Q: What surface of the target does the binder cover?

A: A mostly helical patch and a nearby loop on a fungal EthD domain-containing protein. The binder is a nanobody. All structures and outcomes here are computed, not measured.

Q: These are the starting sequences, each numbered sequentially rather than by an antibody scheme.

Target: MAFSILIFIYRKAGVTPEDFRTHCQTKLVPLHKEIAGEHYALSHTAHYIQRTEGPKVDGNTKRNPTTPATVFMGTQADADWEAIAILEFRDQAHFQAYLGLMMVPENAARIAETEGVVIDNSKTTIVAVGATEVNKKD

Binder: QVQLVESGGGLVQAGGSLRLSCAASGSISSINAMGWYRQAPGKERELVAAIYISSDIPYYADSVKGRFTISRDNAKNTVYLQMNSLKPEDTAVYYCAAQIIATRRFYWGQGTQVTVSS

Structure prediction before any mutation:
């Protein structure tokens, strides 16, 4: 039975949204592929929040003082994450093999060094997806 | 900022059992996972078992599944490794480890020797 995780990722203050995305895609994703090898996820989908650049305003957050999110409902504080990633695995055993490789101390150190350039891990959240429902236009 | 104290190692005959303990102190709220790694002479340190503090979800290496059980005492900030059906290849120094949320860094205990005689 398919097993998926959802990750909320936060950008370090002082790193631009463009530099964050570029580093994640060109440095961090390839490193995960290298470390995981045959146990890499079947798919990795990353969604980066849309931001614009503007003047510093009181409604913006400390992380994004000049780079507010495009928000249709909610506050800037509600939208302070930078990316949502979804990883899909064949089953829980496939995920556990991947996790075991990520928890090897040398591998964990390489990942932490690479992601620490752009990611603020103090709020990183990784959870299992319980159910997935797809509703399509008829 | 996290201190880990292991105990429970020793010498045991093949097929026997041991229980390791690891007590954590310091900045405990910053811990993502606690677990056990082992290192045999001439080999790299390898993950044996871990438990995620927020959910109590365990992880086991394939080589120990069904023989080892990791558990946690919430009140004492202590994790245990129950090692059953021990084999000579389980002989190693066992290290308690705690992984920190913000940095992914590991704090390590001093290690405790487990020796399984044939």
């Amino acid at each position: 039975m398919a097993f998926s995780i959802l990750i909320f990722i936060y950008r370090k203050a002082g790193v631009t949204p463009e530099d964050f995305r570029t580093h994640c895609q060109t440095k961090l994703v390839p490193l995960h592929k290298e470390i995981a090898g045959e146990h890499y996820a079947l798919s990795h989908t990353a969604h980066y929040i849309q931001r614009t650049e503007g003047p510093k305003v009181d409604g913006n957050t400390k992380r994004n003082p000049t780079t507010p999110a495009t928000v249709f409902m909610g506050t800037q504080a509600d939208a302070d994450w930078e990316a949502i990633a979804i990883l899909e695995f064949r089953d829980q055993a496939h995920f556990q093999a991947y996790l075991g490789l990520m928890m090897v101390p040398e591998n964990a150190a390489r990942i932490a060094e690479t992601e620490g350039v752009v990611i603020d891990n103090s709020k990183t959240t990784i959870v299992a997806v319980g159910a997935t429902e797809v509703n399509k236009k008829d | 900022q996290v201190q880990l104290v292991e105990s429970g190692g020793g010498l045991v005959q093949a097929g026997g059992s041991l229980r390791l303990s690891c007590a954590a102190s310091g900045s405990i709220s910053s811990i993502n996972a606690m677990g056990w790694y082992r290192q045999a002479p001439g080999k790299e340190r390898e993950l044996v078992a871990a438990i995620y503090i927020s959910s109590d979800i365990p992880y086991y290496a394939d080589s120990v599944k069904g023989r080892f059980t990791i558990s946690r005492d919430n009140a004492k900030n202590t994790v245990y490794l129950q090692m059953n059906s021990l084999k000579p290849e389980d002989t190693a120094v066992y290290y308690c480890a705690a992984q920190i949320i913000a940095t992914r860094r590991f704090y390590w205990g001093q290690g405790t020797q487990v020796t399984v005689s044939s």

In the first trial, the binder's alanine 33, in CDR1 and without steady target contact, goes to glycine. How is binding affected?

A: Very negatively, by prediction: no reliable pose emerges. Glycine may loosen the loop.

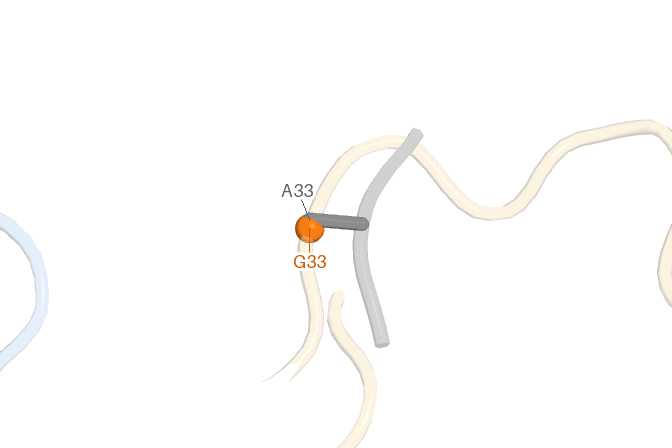
Alanine 33 to glycine, with no target residue near enough to draw; close-ups show old side chains gray, new ones orange and target residues blue. Dashes in these pictures mark polar contacts in a single prediction; the text goes by what most predictions agree on, which may be fewer bonds.

Q: Would proline 58 to threonine with glutamine 99 to lysine be preferred over the running best? The CDR2 proline has no steady contact; the CDR3 glutamine rests against target Met103.

A: Yes, predicted binding is better, and both carry forward. Thr58 hydrogen-bonds through its backbone to target Gln96, while Lys99 keeps the Met103 contact and bonds to target Met102's backbone. Binder Ala33 and Ala50 also meet Met103, though some contacts elsewhere disappear. Either substitution could be responsible.

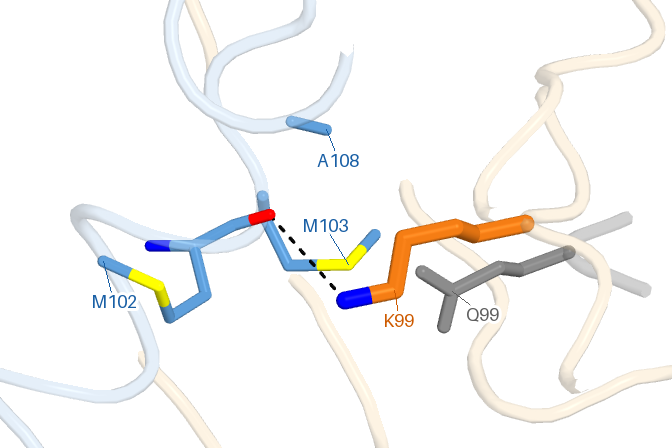
Glutamine 99 to lysine, with target Met102, Met103 and Ala108.

Q: Estimate the effect of lysine 99 to tryptophan, replacing that link to target Met102 and Met103.

A: It likely impairs binding severely. Tryptophan still touches Met103, but the hydrogen bond goes, and binder Leu47, Tyr52 and Arg104 each lose a contact. The bulky ring may disturb the surrounding fit.

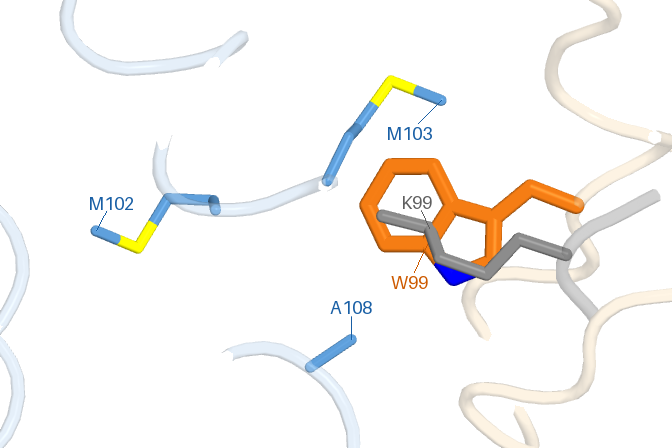
Lysine 99 to tryptophan, with target Met102, Met103 and Ala108.

Q: Alanine 102 in CDR3 grazes target Asn121 and Ser122. What would you anticipate from valine?

A: A predicted improvement, which joins the running best. Valine packs against Asn121, and binder Tyr59 gains contact with target Ala97. The branched side chain probably reaches the target loop better.

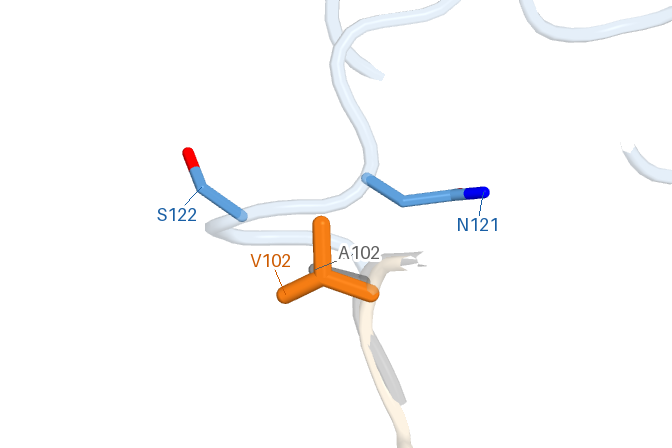
Alanine 102 to valine, with target Asn121 and Ser122.

Q: Is the binder improved by glycine 35 to isoleucine, where CDR1 just brushes target Met103?

A: It appears not; predicted binding worsens sharply, with no dependable pose. A side chain here probably takes space the methionine needs.

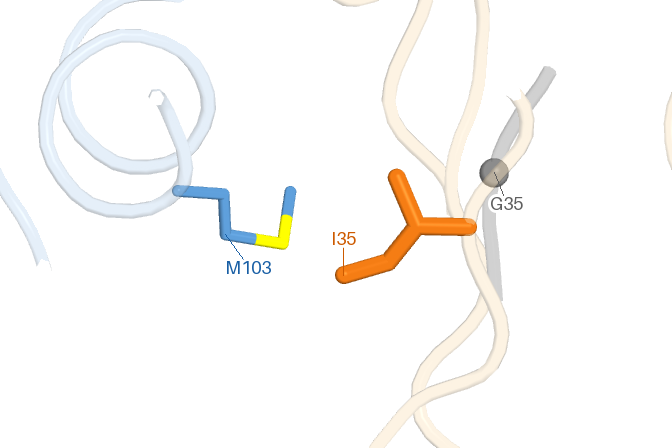
Glycine 35 to isoleucine, with target Met103.

Q: Tyrosine 52 in CDR2 lies against target Leu99 and Met103 and hydrogen-bonds to Leu99's backbone. How does serine there affect binding?

A: Very negatively: the prediction finds no convincing arrangement. Serine is presumably too small to cover those hydrophobic residues.

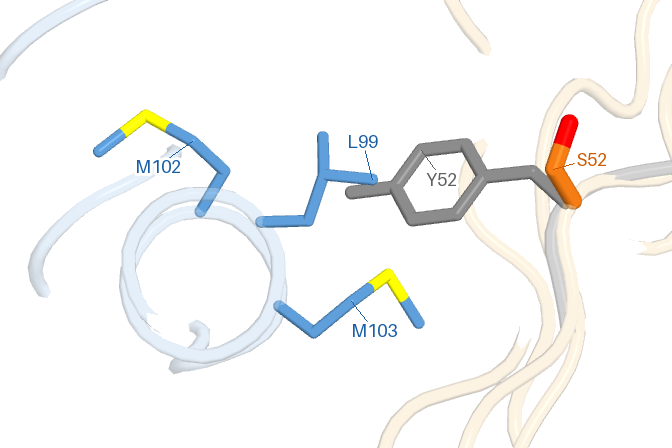
Tyrosine 52 to serine, laid onto the earlier design's pose, with target Leu99, Met102 and Met103.

Q: Would alanine 33 to phenylalanine with arginine 104 to tyrosine be preferred? The alanine touches target Met103; the CDR3 arginine lies along target Ile111, Ala112 and Glu115, forming a salt bridge with the glutamate.

A: No, the running best is predicted to bind far better, and the variant's placement is uncertain. Crowding near Met103 or the lost charge could matter; this trial cannot separate them.

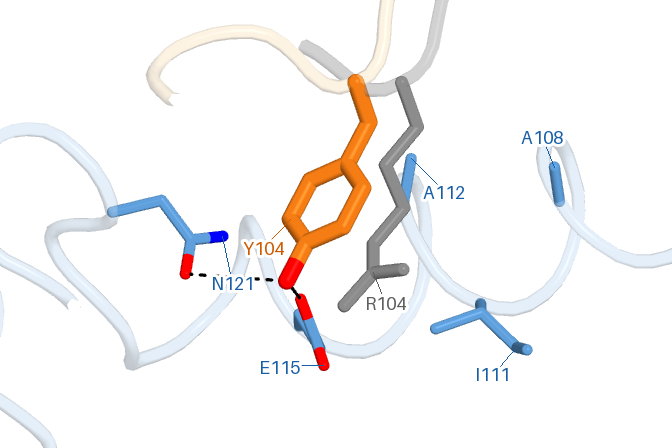
Arginine 104 to tyrosine, with target Ile111, Ala112, Glu115 and Asn121.

Q: Estimate the effect of glycine 35 to histidine with phenylalanine 106 to leucine. The glycine skims target Met103; the CDR3 phenylalanine covers target Met103, Pro105 and Ala108.

A: The pair likely impairs binding greatly, leaving no trustworthy pose. Histidine may crowd the site, as suspected for isoleucine, so leucine's own effect is unknown.

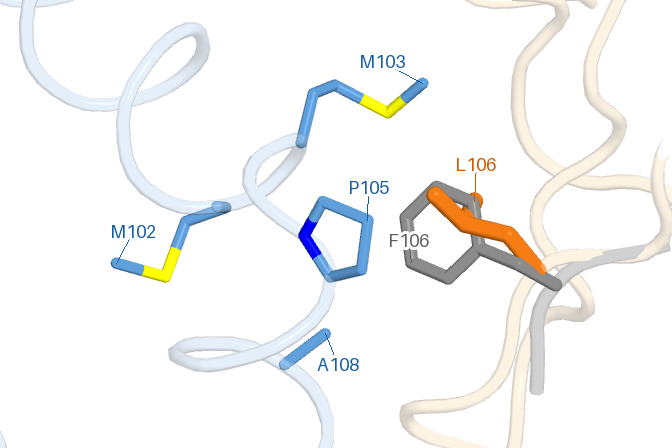
Phenylalanine 106 to leucine, laid onto the earlier design's pose, with target Met102, Met103, Pro105 and Ala108.

Q: What would you anticipate from threonine 58 to tyrosine, where the backbone bonds to target Gln96?

A: A steep predicted decline. That bond survives, while binder Lys99 loses its bond to target Met102. The contacts don't readily explain so large a drop.

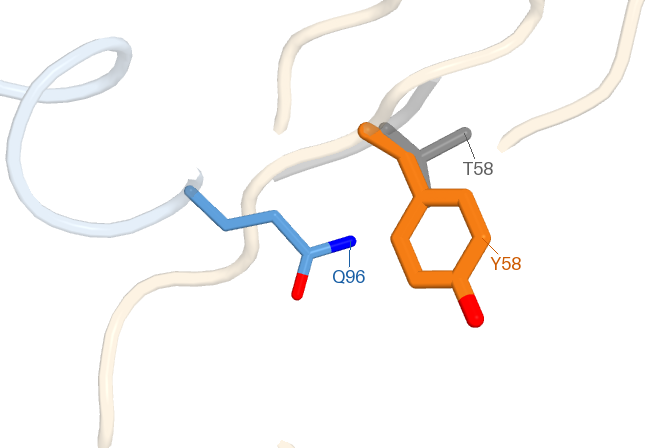
Threonine 58 to tyrosine, with target Gln96.

Q: Is the binder improved by tyrosine 52 to tryptophan with lysine 99 to glycine? Both old residues touch target Met103, and they bond to the backbones of target Leu99 and Met102, respectively.

A: It appears not; predicted binding is far worse, with no settled pose. Glycine may leave a gap beside Met103, but neither substitution is isolated.

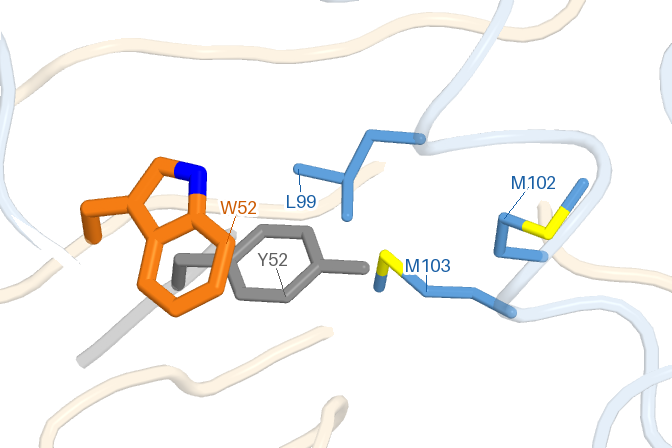
Tyrosine 52 to tryptophan, with target Leu99, Met102 and Met103.

Q: How is binding affected by alanine 33 to methionine, at its contact with target Met103?

A: Very negatively, with no credible pose predicted. Given the glycine and phenylalanine variants, a methyl group seems to be the size that fits.

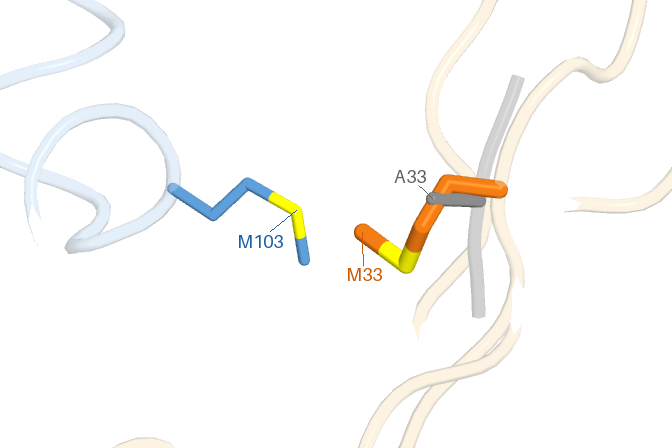
Alanine 33 to methionine, with target Met103.

Q: Alanine 50 in CDR2 also touches target Met103. Would isoleucine be preferred there?

A: No, the running best is expected to bind much better. The variant finds no reliable placement, suggesting that extra bulk obstructs the methionine's pocket.

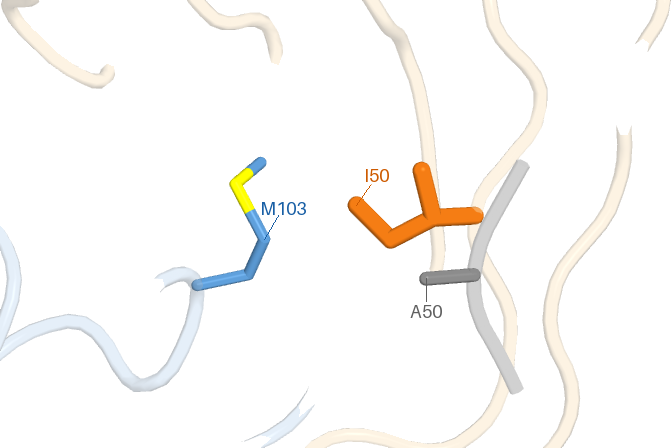
Alanine 50 to isoleucine, with target Met103.

Q: Estimate the effect of arginine 104 to lysine, beside target Ile111, Ala112 and the salt-bridged Glu115.

A: It likely maintains binding, and arginine stays. Lysine keeps the salt bridge and the packing against Ile111 and Ala112, so another long, positive side chain apparently serves.

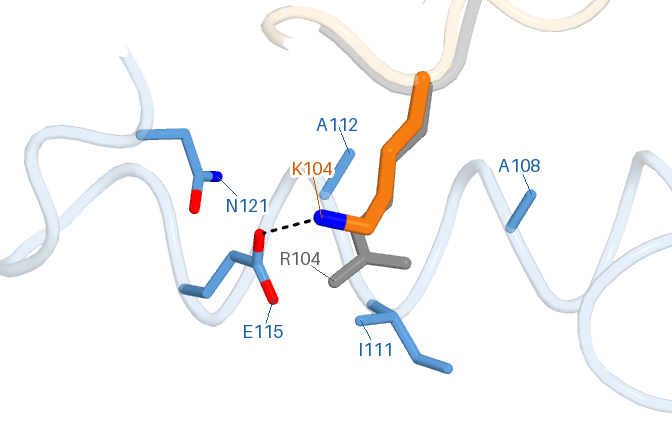
Arginine 104 to lysine, with target Ile111, Ala112 and Glu115.

Q: What would you anticipate from tyrosine 52 to tryptophan with isoleucine 101 to lysine? The tyrosine covers target Leu99 and Met103, bonding to the former; the CDR3 isoleucine has no steady contact.

A: A large predicted improvement, and both carry forward. Trp52 covers the same residues without the hydrogen bond, and binder Ile57 gains contact with target Gln92 and Leu99. Binder Lys99 loses its bond to target Met102, and Lys101 makes no steady contact. Broader hydrophobic packing may explain the gain, though neither substitution can be credited alone. This also casts suspicion on glycine 99 in the earlier pairing.

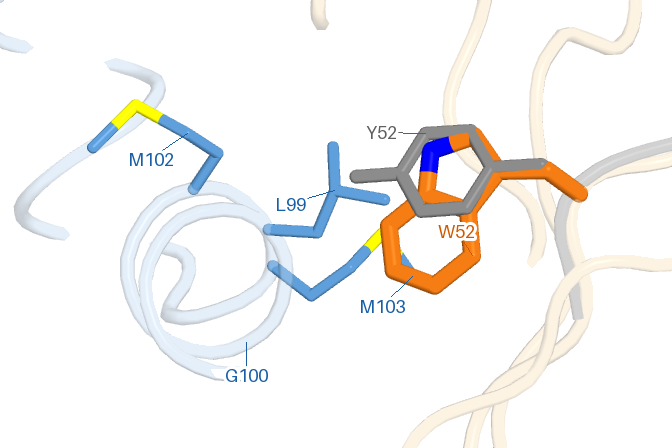
Tyrosine 52 to tryptophan, with target Leu99, Gly100, Met102 and Met103.

Q: Is the binder improved by aspartate 56 to glycine, at a CDR2 position without steady target contact?

A: It appears not; the prediction hardly changes, and aspartate stays. Glycine makes no lasting contact either, which probably explains why.

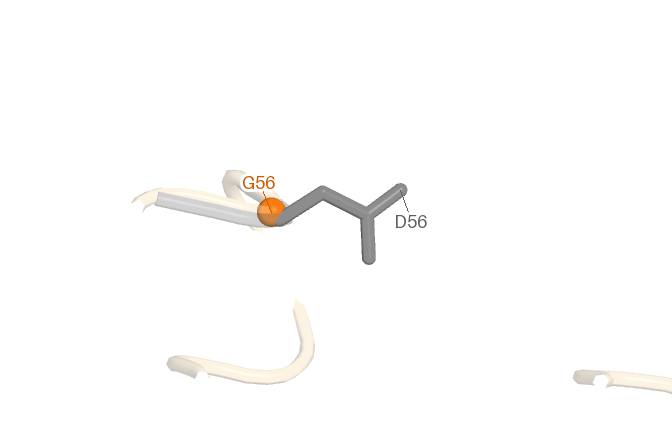
Aspartate 56 to glycine, with no target residue near enough to draw.

Q: How is binding affected by methionine 34 to threonine with arginine 104 to tyrosine? The CDR1 methionine grazes target Met103; the arginine meets target Ile111 and Ala112 and pairs with Glu115.

A: It isn't, really, by prediction, so neither is kept. Thr34 still only grazes Met103. Tyr104 keeps the packing and hydrogen-bonds to target Glu115 and Asn121, perhaps offsetting the lost salt bridge, while binder Val102 loses its backbone bond to Asn121. This points to phenylalanine 33 as the likelier problem in the earlier pair.

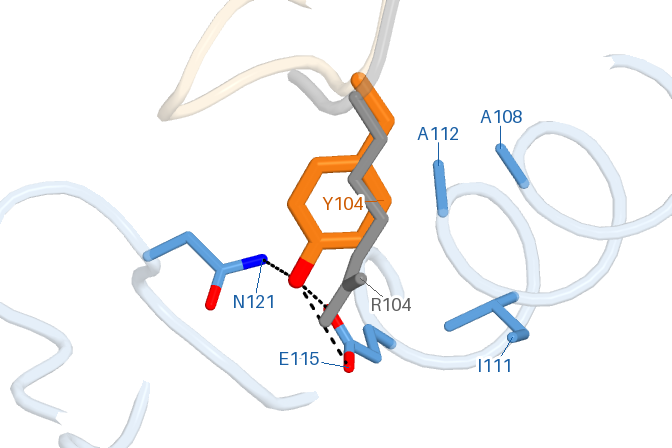
Arginine 104 to tyrosine, with target Ile111, Ala112, Glu115 and Asn121.

Q: Which design is best overall?

A: The one with Trp52, Thr58, Lys99, Lys101 and Val102. It is predicted to bind far better than the start, with a confidently modelled interface.

Its sequence: QVQLVESGGGLVQAGGSLRLSCAASGSISSINAMGWYRQAPGKERELVAAIWISSDITYYADSVKGRFTISRDNAKNTVYLQMNSLKPEDTAVYYCAAKIKVTRRFYWGQGTQVTVSS

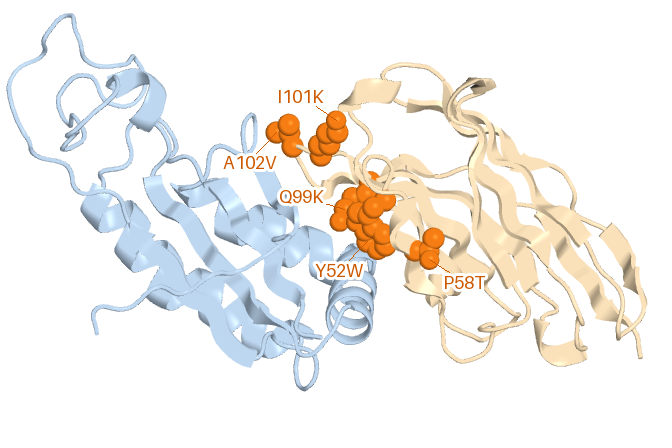
The final complex, with the target pale blue, the binder pale orange and side chains differing from the start as orange spheres.

Q: What does this target want from a binder?

A: The predictions favor a close-fitting pocket around target Met103: small binder residues at Ala33, Gly35 and Ala50, bordered by Leu47, slender Lys99 and Phe106. They favor a large aromatic at binder position 52 over target Leu99, with binder Ile57 packing alongside. The framework's Tyr37 and Trp108, never varied, cover target Pro105, and Tyr37 bonds to Met103's backbone.

At the edges, binder Thr58 bonds to target Gln96, and binder Val102 suits target Asn121. Binder position 104 appears to accept arginine, lysine or tyrosine, each able to lie along the helix and make a polar contact with target Glu115.

The predictions disfavor bulk at binder positions 33, 35 and 50, glycine at 33, serine at 52, tyrosine at 58, and tryptophan or probably glycine at 99.